# Shaping a nanobody against a multidrug transporter

The target was a Bacillota protein described as a multidrug transporter, possibly just one domain of it. The binding site was a largely hydrophobic helical surface, flanked by loops from both ends of the chain.

Target sequence: MQERGFTEKDWKLFRSKIADWQETYMDRLNKEYIELLSGEENPSDKFWSLEERIKKDKKKTGVRAEMSRSNLIYNIISLMNEGAICFEDLEEFSDQLKETVRLFIGR

Starting nanobody: QWQLVESGGGLVQAGGSLRLSCTASGFTLGDRLVGWYRQTAGNEREWVAFILSNGNTGYADSVKGRFTISRDNAKNTVYLQMNSLKPEDTAVYYCAALDPDTLSVSWGQGTPVTVSS

Here is the predicted structure of the unmutated complex.
Amino acid sequence: MQERGFTEKDWKLFRSKIADWQETYMDRLNKEYIELLSGEENPSDKFWSLEERIKKDKKKTGVRAEMSRSNLIYNIISLMNEGAICFEDLEEFSDQLKETVRLFIGR
Amino acid sequence: QWQLVESGGGLVQAGGSLRLSCTASGFTLGDRLVGWYRQTAGNEREWVAFILSNGNTGYADSVKGRFTISRDNAKNTVYLQMNSLKPEDTAVYYCAALDPDTLSVSWGQGTPVTVSS
Repeated sequence: MQERGFTEKDWKLFRSKIADWQETYMDRLNKEYIELLSGEENPSDKFWSLEERIKKDKKKTGVRAEMSRSNLIYNIISLMNEGAICFEDLEEFSDQLKETVRLFIGR
Repeated sequence: QWQLVESGGGLVQAGGSLRLSCTASGFTLGDRLVGWYRQTAGNEREWVAFILSNGNTGYADSVKGRFTISRDNAKNTVYLQMNSLKPEDTAVYYCAALDPDTLSVSWGQGTPVTVSS
């Protein structure tokens, strides 16, 4: 099989961390939804805005991730872009994976 | 033989637009994460935008709302549409393709963009 640039330890770390990352991210989303619903807009506008937000957010990796080794770097880059994780969350990952994330997505 | 080739750079006045192209030969871009970067003399290369194989995109704060990255898999090409250009956008622009399994990165040679005031 092809040689991967990430380690089995990287994959195990991701699997062990993803649920907590998603819970923390969804806690933030829930707080944003509460703020949206607490605003001054009409009740119907709030209702449909919330539906649209959830429709968009449920496609985010911080809410639902495709769990395969081939998606590891996709998931990490998506989580970074969504603000669900930061570079400090990758501290325990391999140097090659961390360097690749820094290079590809930047700070 | 594989390579990435950028094109579409040039001289443009502030407020203008350019579309950069990044075309792969010898391998398929649709399977890769593709990013655009830029570099000015004496500075480190700066990330500009990325597009994932699933179509998800990300942008640096300095270009959000002005630049759009897109992909045309039939042409094996990724584009960077640059609107409302500013002199600080002047740089050599590079595309890069990341293999999500090997984590290897392929770089193009760069296409210079100059935005005059």

Every structure and effect on binding here came from computation, not experiment. Numbering runs sequentially along each chain rather than following an antibody scheme. Each round made swaps in the working design, the best binder so far.

## CDR1 and CDR2 around target Y74

Round 1 introduced L to I at position 52 and S to I at position 53, leaving predicted affinity about the same. Binder I52 settled against target Y74, which leucine had only grazed, while I53 touched that ring without serine's hydrogen bond. The effects may have cancelled, and neither swap was kept.

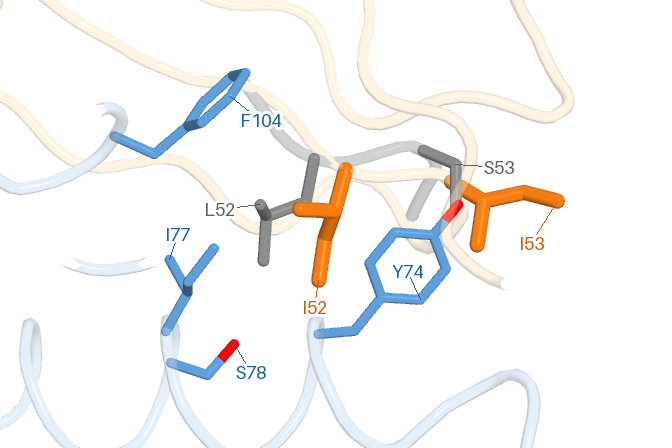
L to I at 52 and S to I at 53, with old side chains gray, new ones orange, and target Y74, I77, S78 and F104 blue. These views use one predicted model apiece and draw its polar contacts as dashes; the description keeps to bonds found in a majority of the models.

Round 2's variant, L to N at position 33 plus P to K at position 100, showed a predicted loss in affinity and was dropped. Binder L33 had rested on target Y74, I77 and F104, and the polar asparagine lost I77. Binder K100 touched target Y74, as proline had.

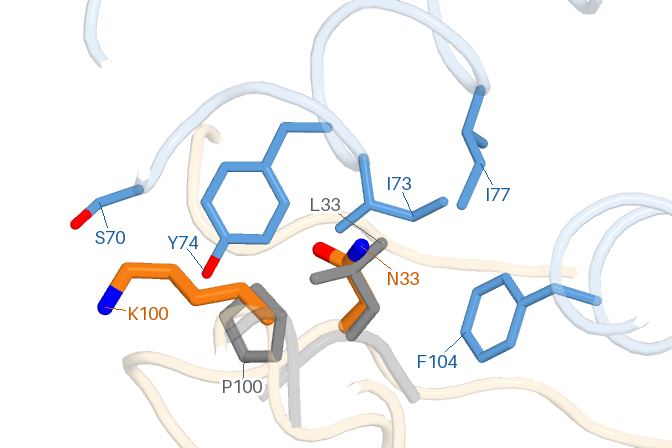
L to N at 33 and P to K at 100, near target Y74, I77 and F104.

With L to N at position 33 alone, in round 3, predicted affinity fell sharply. The variant could not be placed reliably on the target and was discarded. An amide probably suited this greasy patch poorly, and lysine had apparently softened the loss in round 2, though the contacts did not show how.

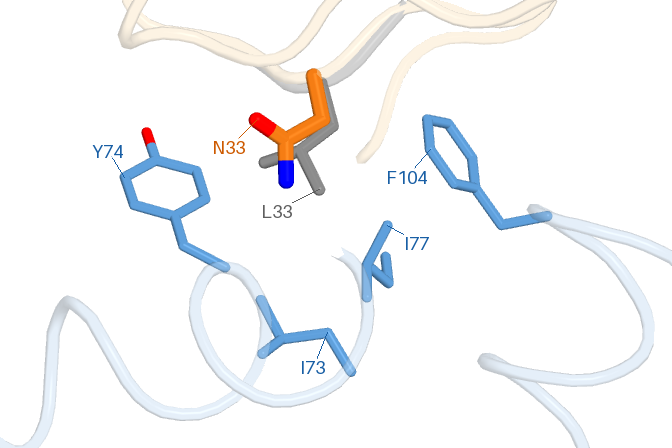
L to N at 33, overlaid on the earlier pose beside target Y74, I77 and F104.

## Along CDR3

In round 4, L to V at position 98 was roughly neutral for predicted binding. The shorter side chain held target F104 but let go of target T100. Nearby, binder L33 picked up target I73, perhaps compensating. Leucine stayed.

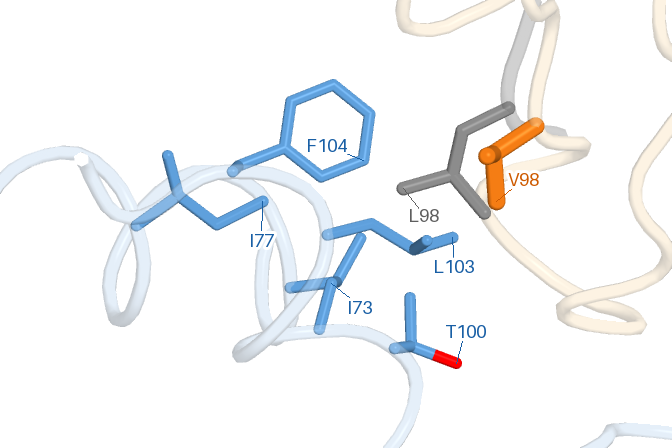
L to V at 98, near target T100 and F104.

Introducing V to F at position 34 and T to R at position 102, in round 5, barely moved predicted affinity. Either residue at 34 only brushed target F104. Binder R102 lay against target Q2 and traded threonine's backbone hydrogen bond with target G5 for one with Q96. The starting sequence remained the working design.

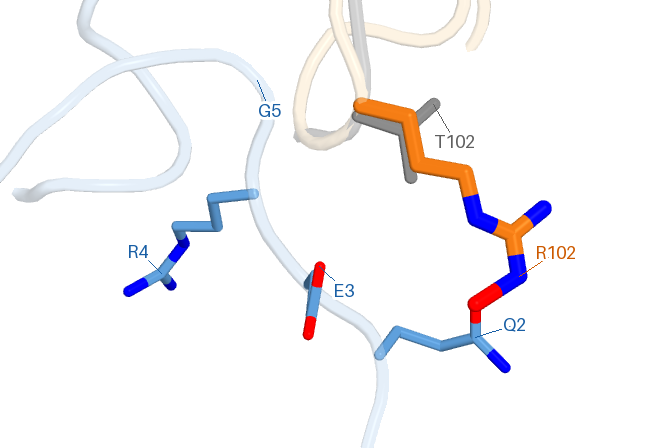
T to R at 102, beside target Q2 through G5.

## CDR2 and the patch around target F104

Round 6's variant, F to M at position 50 plus N to D at position 56, brought a predicted gain in affinity and became the working design. Flexible binder M50 kept phenylalanine's contacts with target I77, N81 and F104, but not I105. Binder N56 had skimmed target S78, whereas D56 sat near target E82.

Two neighboring negative charges should repel, making methionine the likelier contributor, but this round could not separate the swaps. The gain came despite binder D31 and S53 losing hydrogen bonds to target Y74.

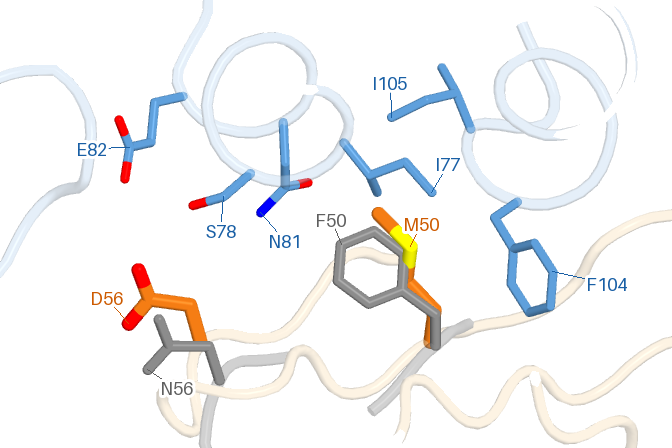
F to M at 50 and N to D at 56, near target N81, E82 and F104.

With L to N at position 33 retried in round 7, predicted affinity fell steeply. Again, no dependable pose emerged without leucine's packing on target Y74, I77 and F104, suggesting that this spot still needed a hydrophobic residue. The swap was rejected.

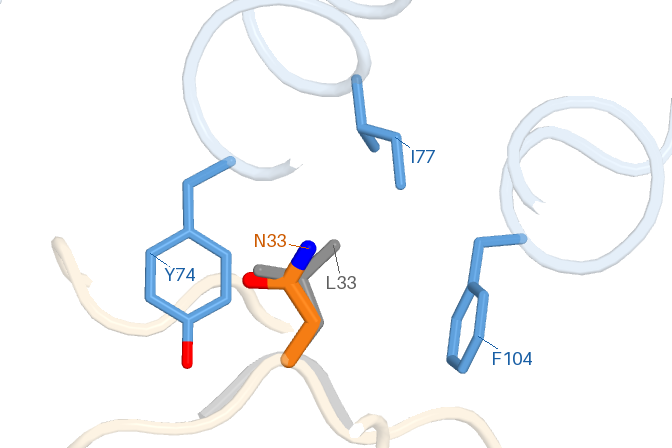
L to N at 33, superimposed on the earlier pose by target Y74, I77 and F104.

In round 8, L to F at both positions 33 and 103 was unfavorable for predicted binding and was dropped. Each ring kept leucine's partners, with binder F33 adding target I73 and binder F103 adding target T100. However, binder M50 lost target F104. The extra bulk may have disturbed nearby packing, though neither swap could be blamed alone.

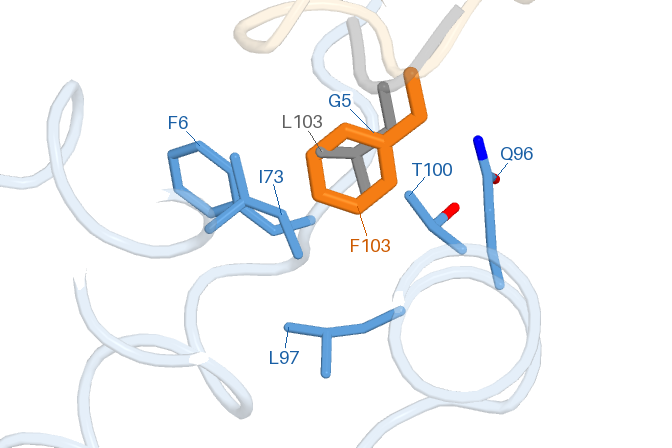
L to F at 103, among target F6, I73, Q96 and T100.

Introducing G to Q at position 58, in round 9, lowered predicted affinity. Glutamine leaned on target N81, which glycine had hardly reached, but binder M50 and L52 lost that residue. Binder W47 also lost its hydrogen bond to the backbone of target F104. The added side chain seemed to crowd its neighbors, and glycine stayed.

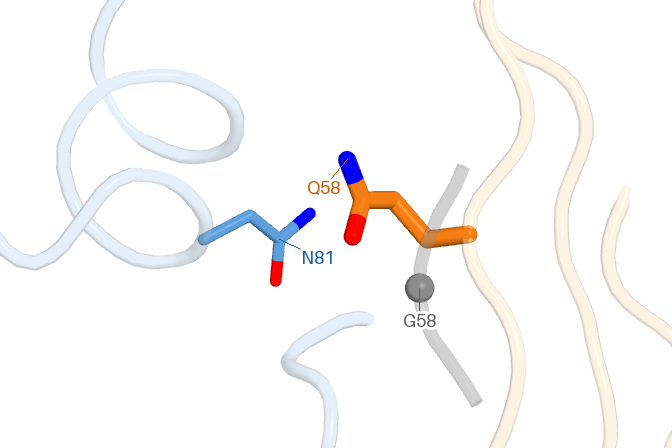
G to Q at 58, beside target N81.

## CDR3 and the target's N-terminal loop

Round 10's variant, P to T at position 100 plus D to I at position 101, gained predicted affinity, and both swaps were carried forward. Binder T100 touched target I73, where proline had touched Y74. Binder I101 gave up aspartate's hydrogen bond to target S70 and instead nestled against target R4 and S70, keeping the backbone bond with G5.

Arginine's long carbon stem can suit a hydrophobic partner, which may have helped. Binder N54 also gained a hydrogen bond to target Y74, and neither swap could take sole credit.

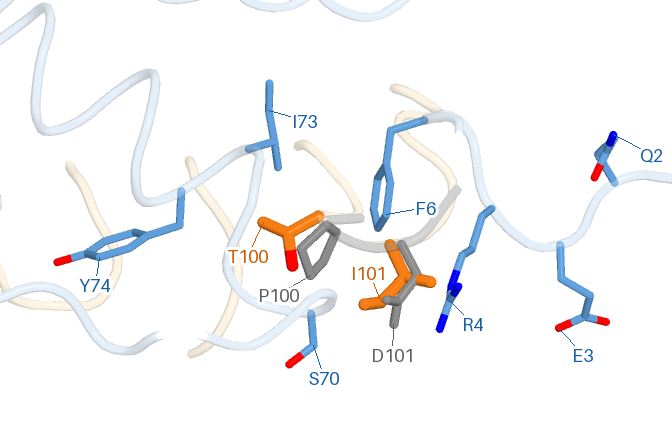
P to T at 100 and D to I at 101, near target R4, S70, I73 and Y74.

## Between target I77 and F104

With M to F at position 50, in round 11, predicted affinity dropped sharply, so methionine stayed. Binder M50 had by then packed only on target N81. The ring added target I77 and I105, but binder N54 lost its hydrogen bond to target Y74. This lone reversal showed that methionine mattered in this design, perhaps because a flexible chain fitted where a rigid ring shifted the interface.

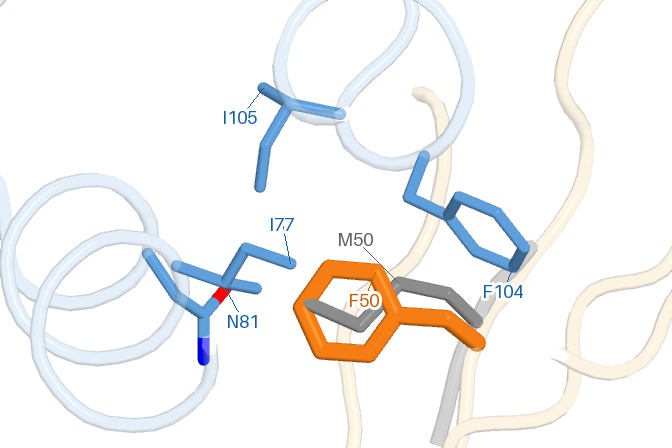
M to F at 50, near target I77, N81 and I105.

In round 12, L to I at position 33 was favorable for predicted binding and joined the working design. Leucine had lost target Y74 in round 10. Isoleucine recovered it while holding I77 and F104, and binder M50 regained target F104. The two side chains are equal in size, so branching nearer the backbone probably gave a better fit.

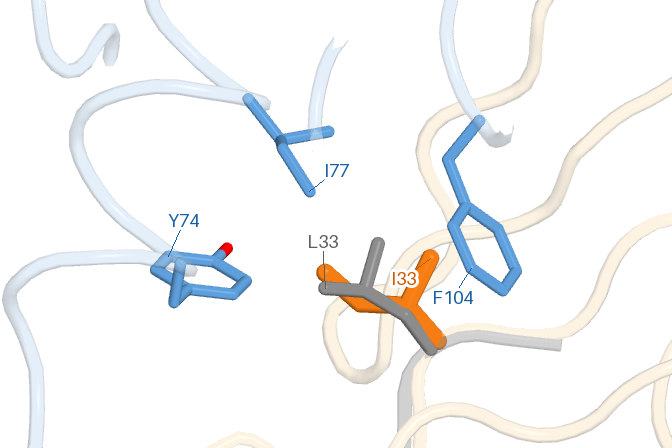
L to I at 33, beside target Y74, I77 and F104.

Introducing M to F at position 50 and I to L at position 101, in round 13, reduced predicted affinity. Binder F50 added target I77 and I105, while binder W47 stopped packing against target F104. Binder L101 kept target G5 and S70 but lost R4. Either swap could have been responsible, and both were dropped.

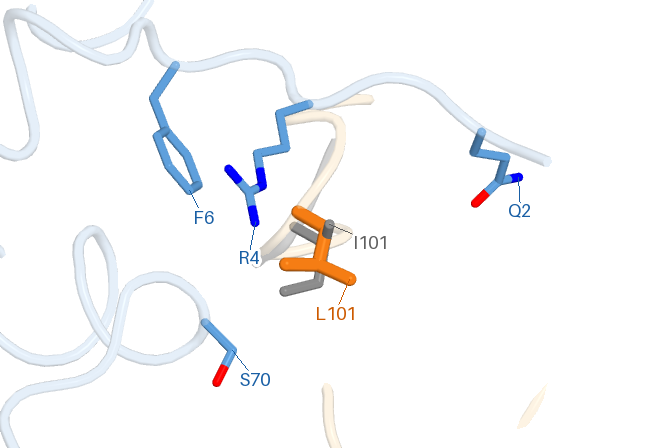
I to L at 101, near target R4 and S70.

Round 14's variant, L to I at position 98, suffered a large predicted loss in affinity and was discarded. Binder L98 had bridged target I73, T100 and F104. Isoleucine exchanged I73 for target L103, and binder V105 came off target F104. Valine, which also branches early, had been tolerated in the starting design, so the cause was probably isoleucine's particular fit in these surroundings.

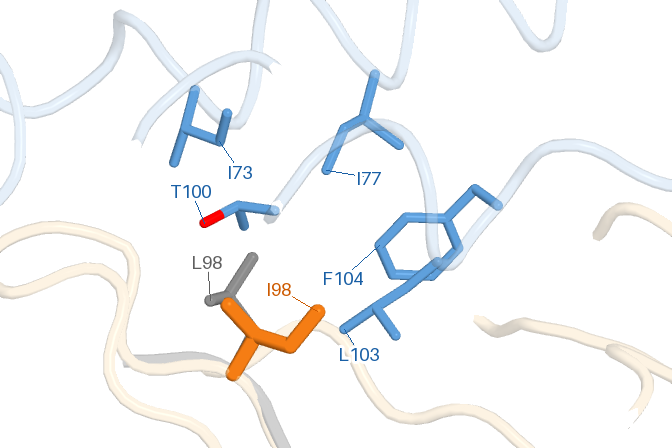
L to I at 98, among target I73, T100, L103 and F104.

With M to G at position 50, in round 15, predicted affinity fell. Removing the side chain ended its contacts with target N81 and F104, and binder W47 lost both its packing and its hydrogen bond with F104. The space apparently needed filling, and methionine remained.

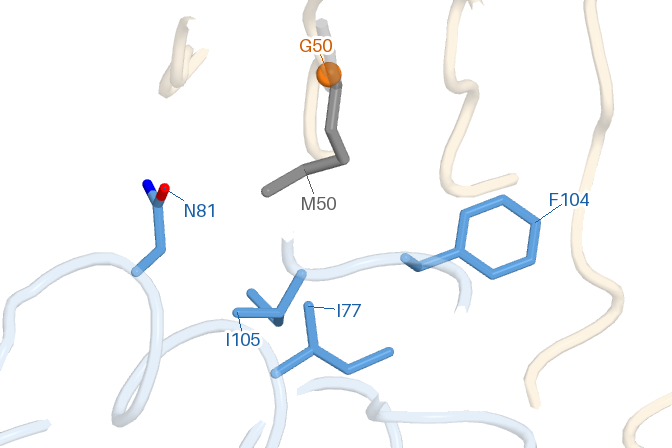
M to G at 50, near target N81 and F104.

## CDR3 and the CDR2 side of the site

In round 16, D to T at position 99 was unfavorable for predicted binding and was not kept. Aspartate had only glanced off target Q2, and threonine made no consistent contact, so the contacts did not explain the loss.

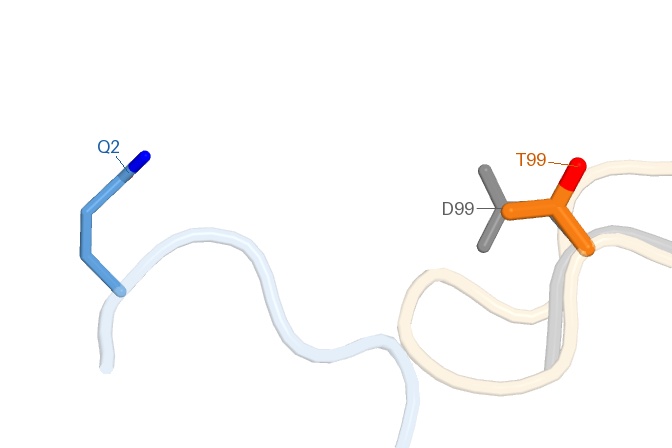
D to T at 99, near target Q2.

Introducing M to F at position 50 and T to S at position 102, in round 17, weakened predicted binding. Binder F50 again reached target I105 as binder W47 lost its packing on target F104. Binder S102 replaced threonine's contact with target Q2 with a backbone hydrogen bond to G5. The pair was dropped, with serine's own effect unresolved.

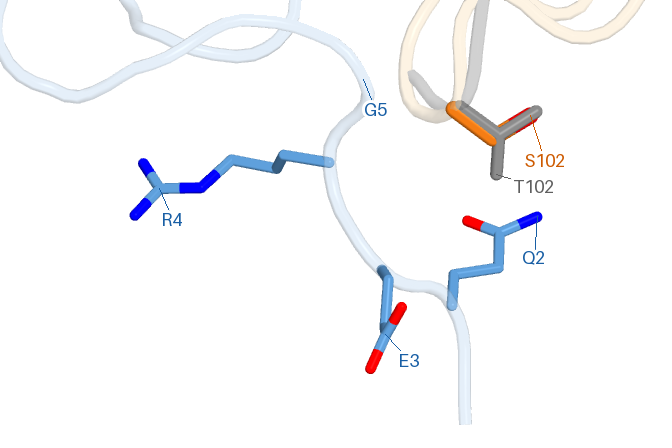
T to S at 102, beside target Q2 through G5.

Round 18's variant, G to Y at position 58, showed a large predicted loss in affinity and was set aside. Like glutamine, tyrosine pressed on target N81 while binder M50 lost it, and binder W47 came away from target F104. Two different side chains causing similar disruption suggested that there was little room here.

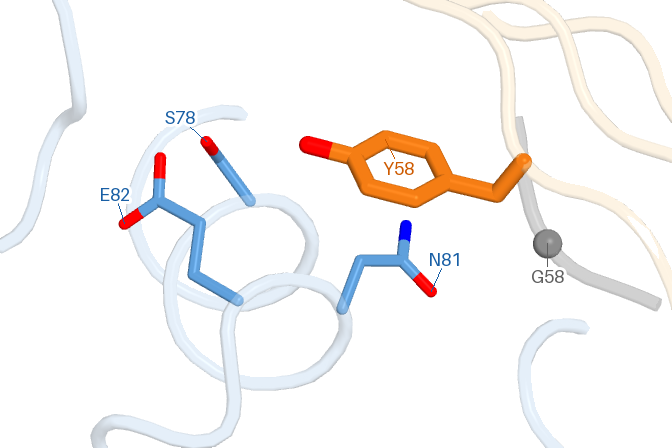
G to Y at 58, near target S78, N81 and E82.

With M to F at position 50 and T to P at position 100, in round 19, predicted affinity fell steeply, and neither reversal was kept. Binder F50 added target I105, while proline scarcely reached target I73, threonine's partner. Binder I33 lost target Y74 and binder W47 lost target F104, suggesting that the pair unsettled a wider area.

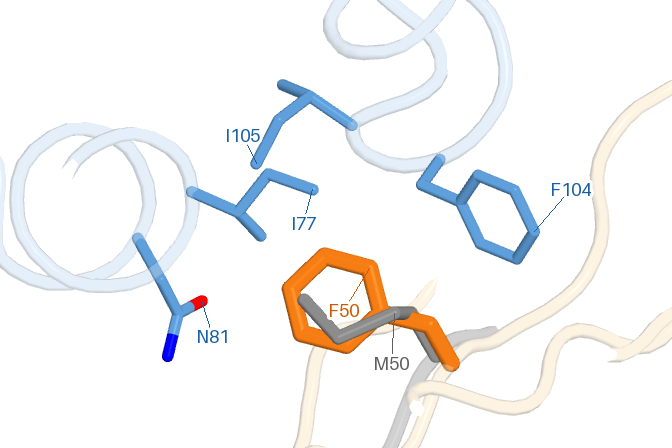
M to F at 50, beside target N81, F104 and I105.

## What this target wants from a binder

The best design was the one from round 12, with a confidently modelled interface and far better predicted binding than the start. It carried I33, M50, D56, T100 and I101.

Final nanobody: QWQLVESGGGLVQAGGSLRLSCTASGFTLGDRIVGWYRQTAGNEREWVAMILSNGDTGYADSVKGRFTISRDNAKNTVYLQMNSLKPEDTAVYYCAALDTITLSVSWGQGTPVTVSS

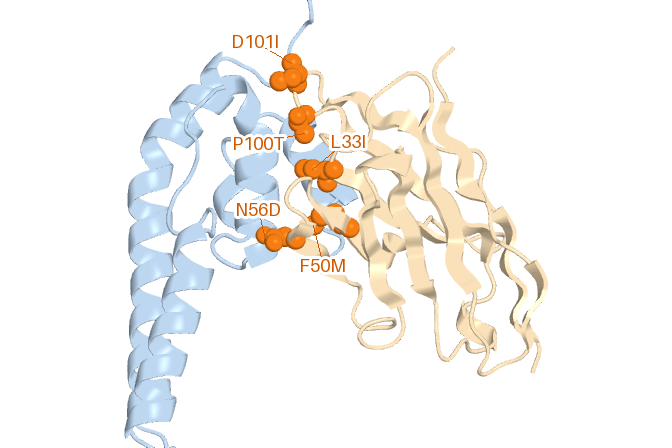
The final complex, with the target pale blue, the binder pale orange and changed side chains as orange spheres.

The predictions favored well-fitted, non-aromatic hydrophobic side chains over target I73, Y74, I77 and F104: isoleucine at binder position 33, methionine at 50 and leucine at 98. In CDR3 they favored T100 and I101 as a pair, with I101 against target R4 and bonded to the backbone of G5, and binder L103 tucked against target F6 and I73.

Several unchanged residues supported the modelled interface. Binder Y37 and W47 hydrogen-bonded to the backbones of target L103 and F104, respectively, while binder N54 bonded to target Y74 and the backbone of binder T57 to target N81.

In the binder, the predictions argued against asparagine at 33, phenylalanine or glycine at 50, isoleucine at 98, threonine at 99, phenylalanines at 33 and 103 together, and bulky replacements for G58. A side chain that reached more of the target often came with lost contacts nearby, and the predictions generally favored shapes that left room for their neighbors.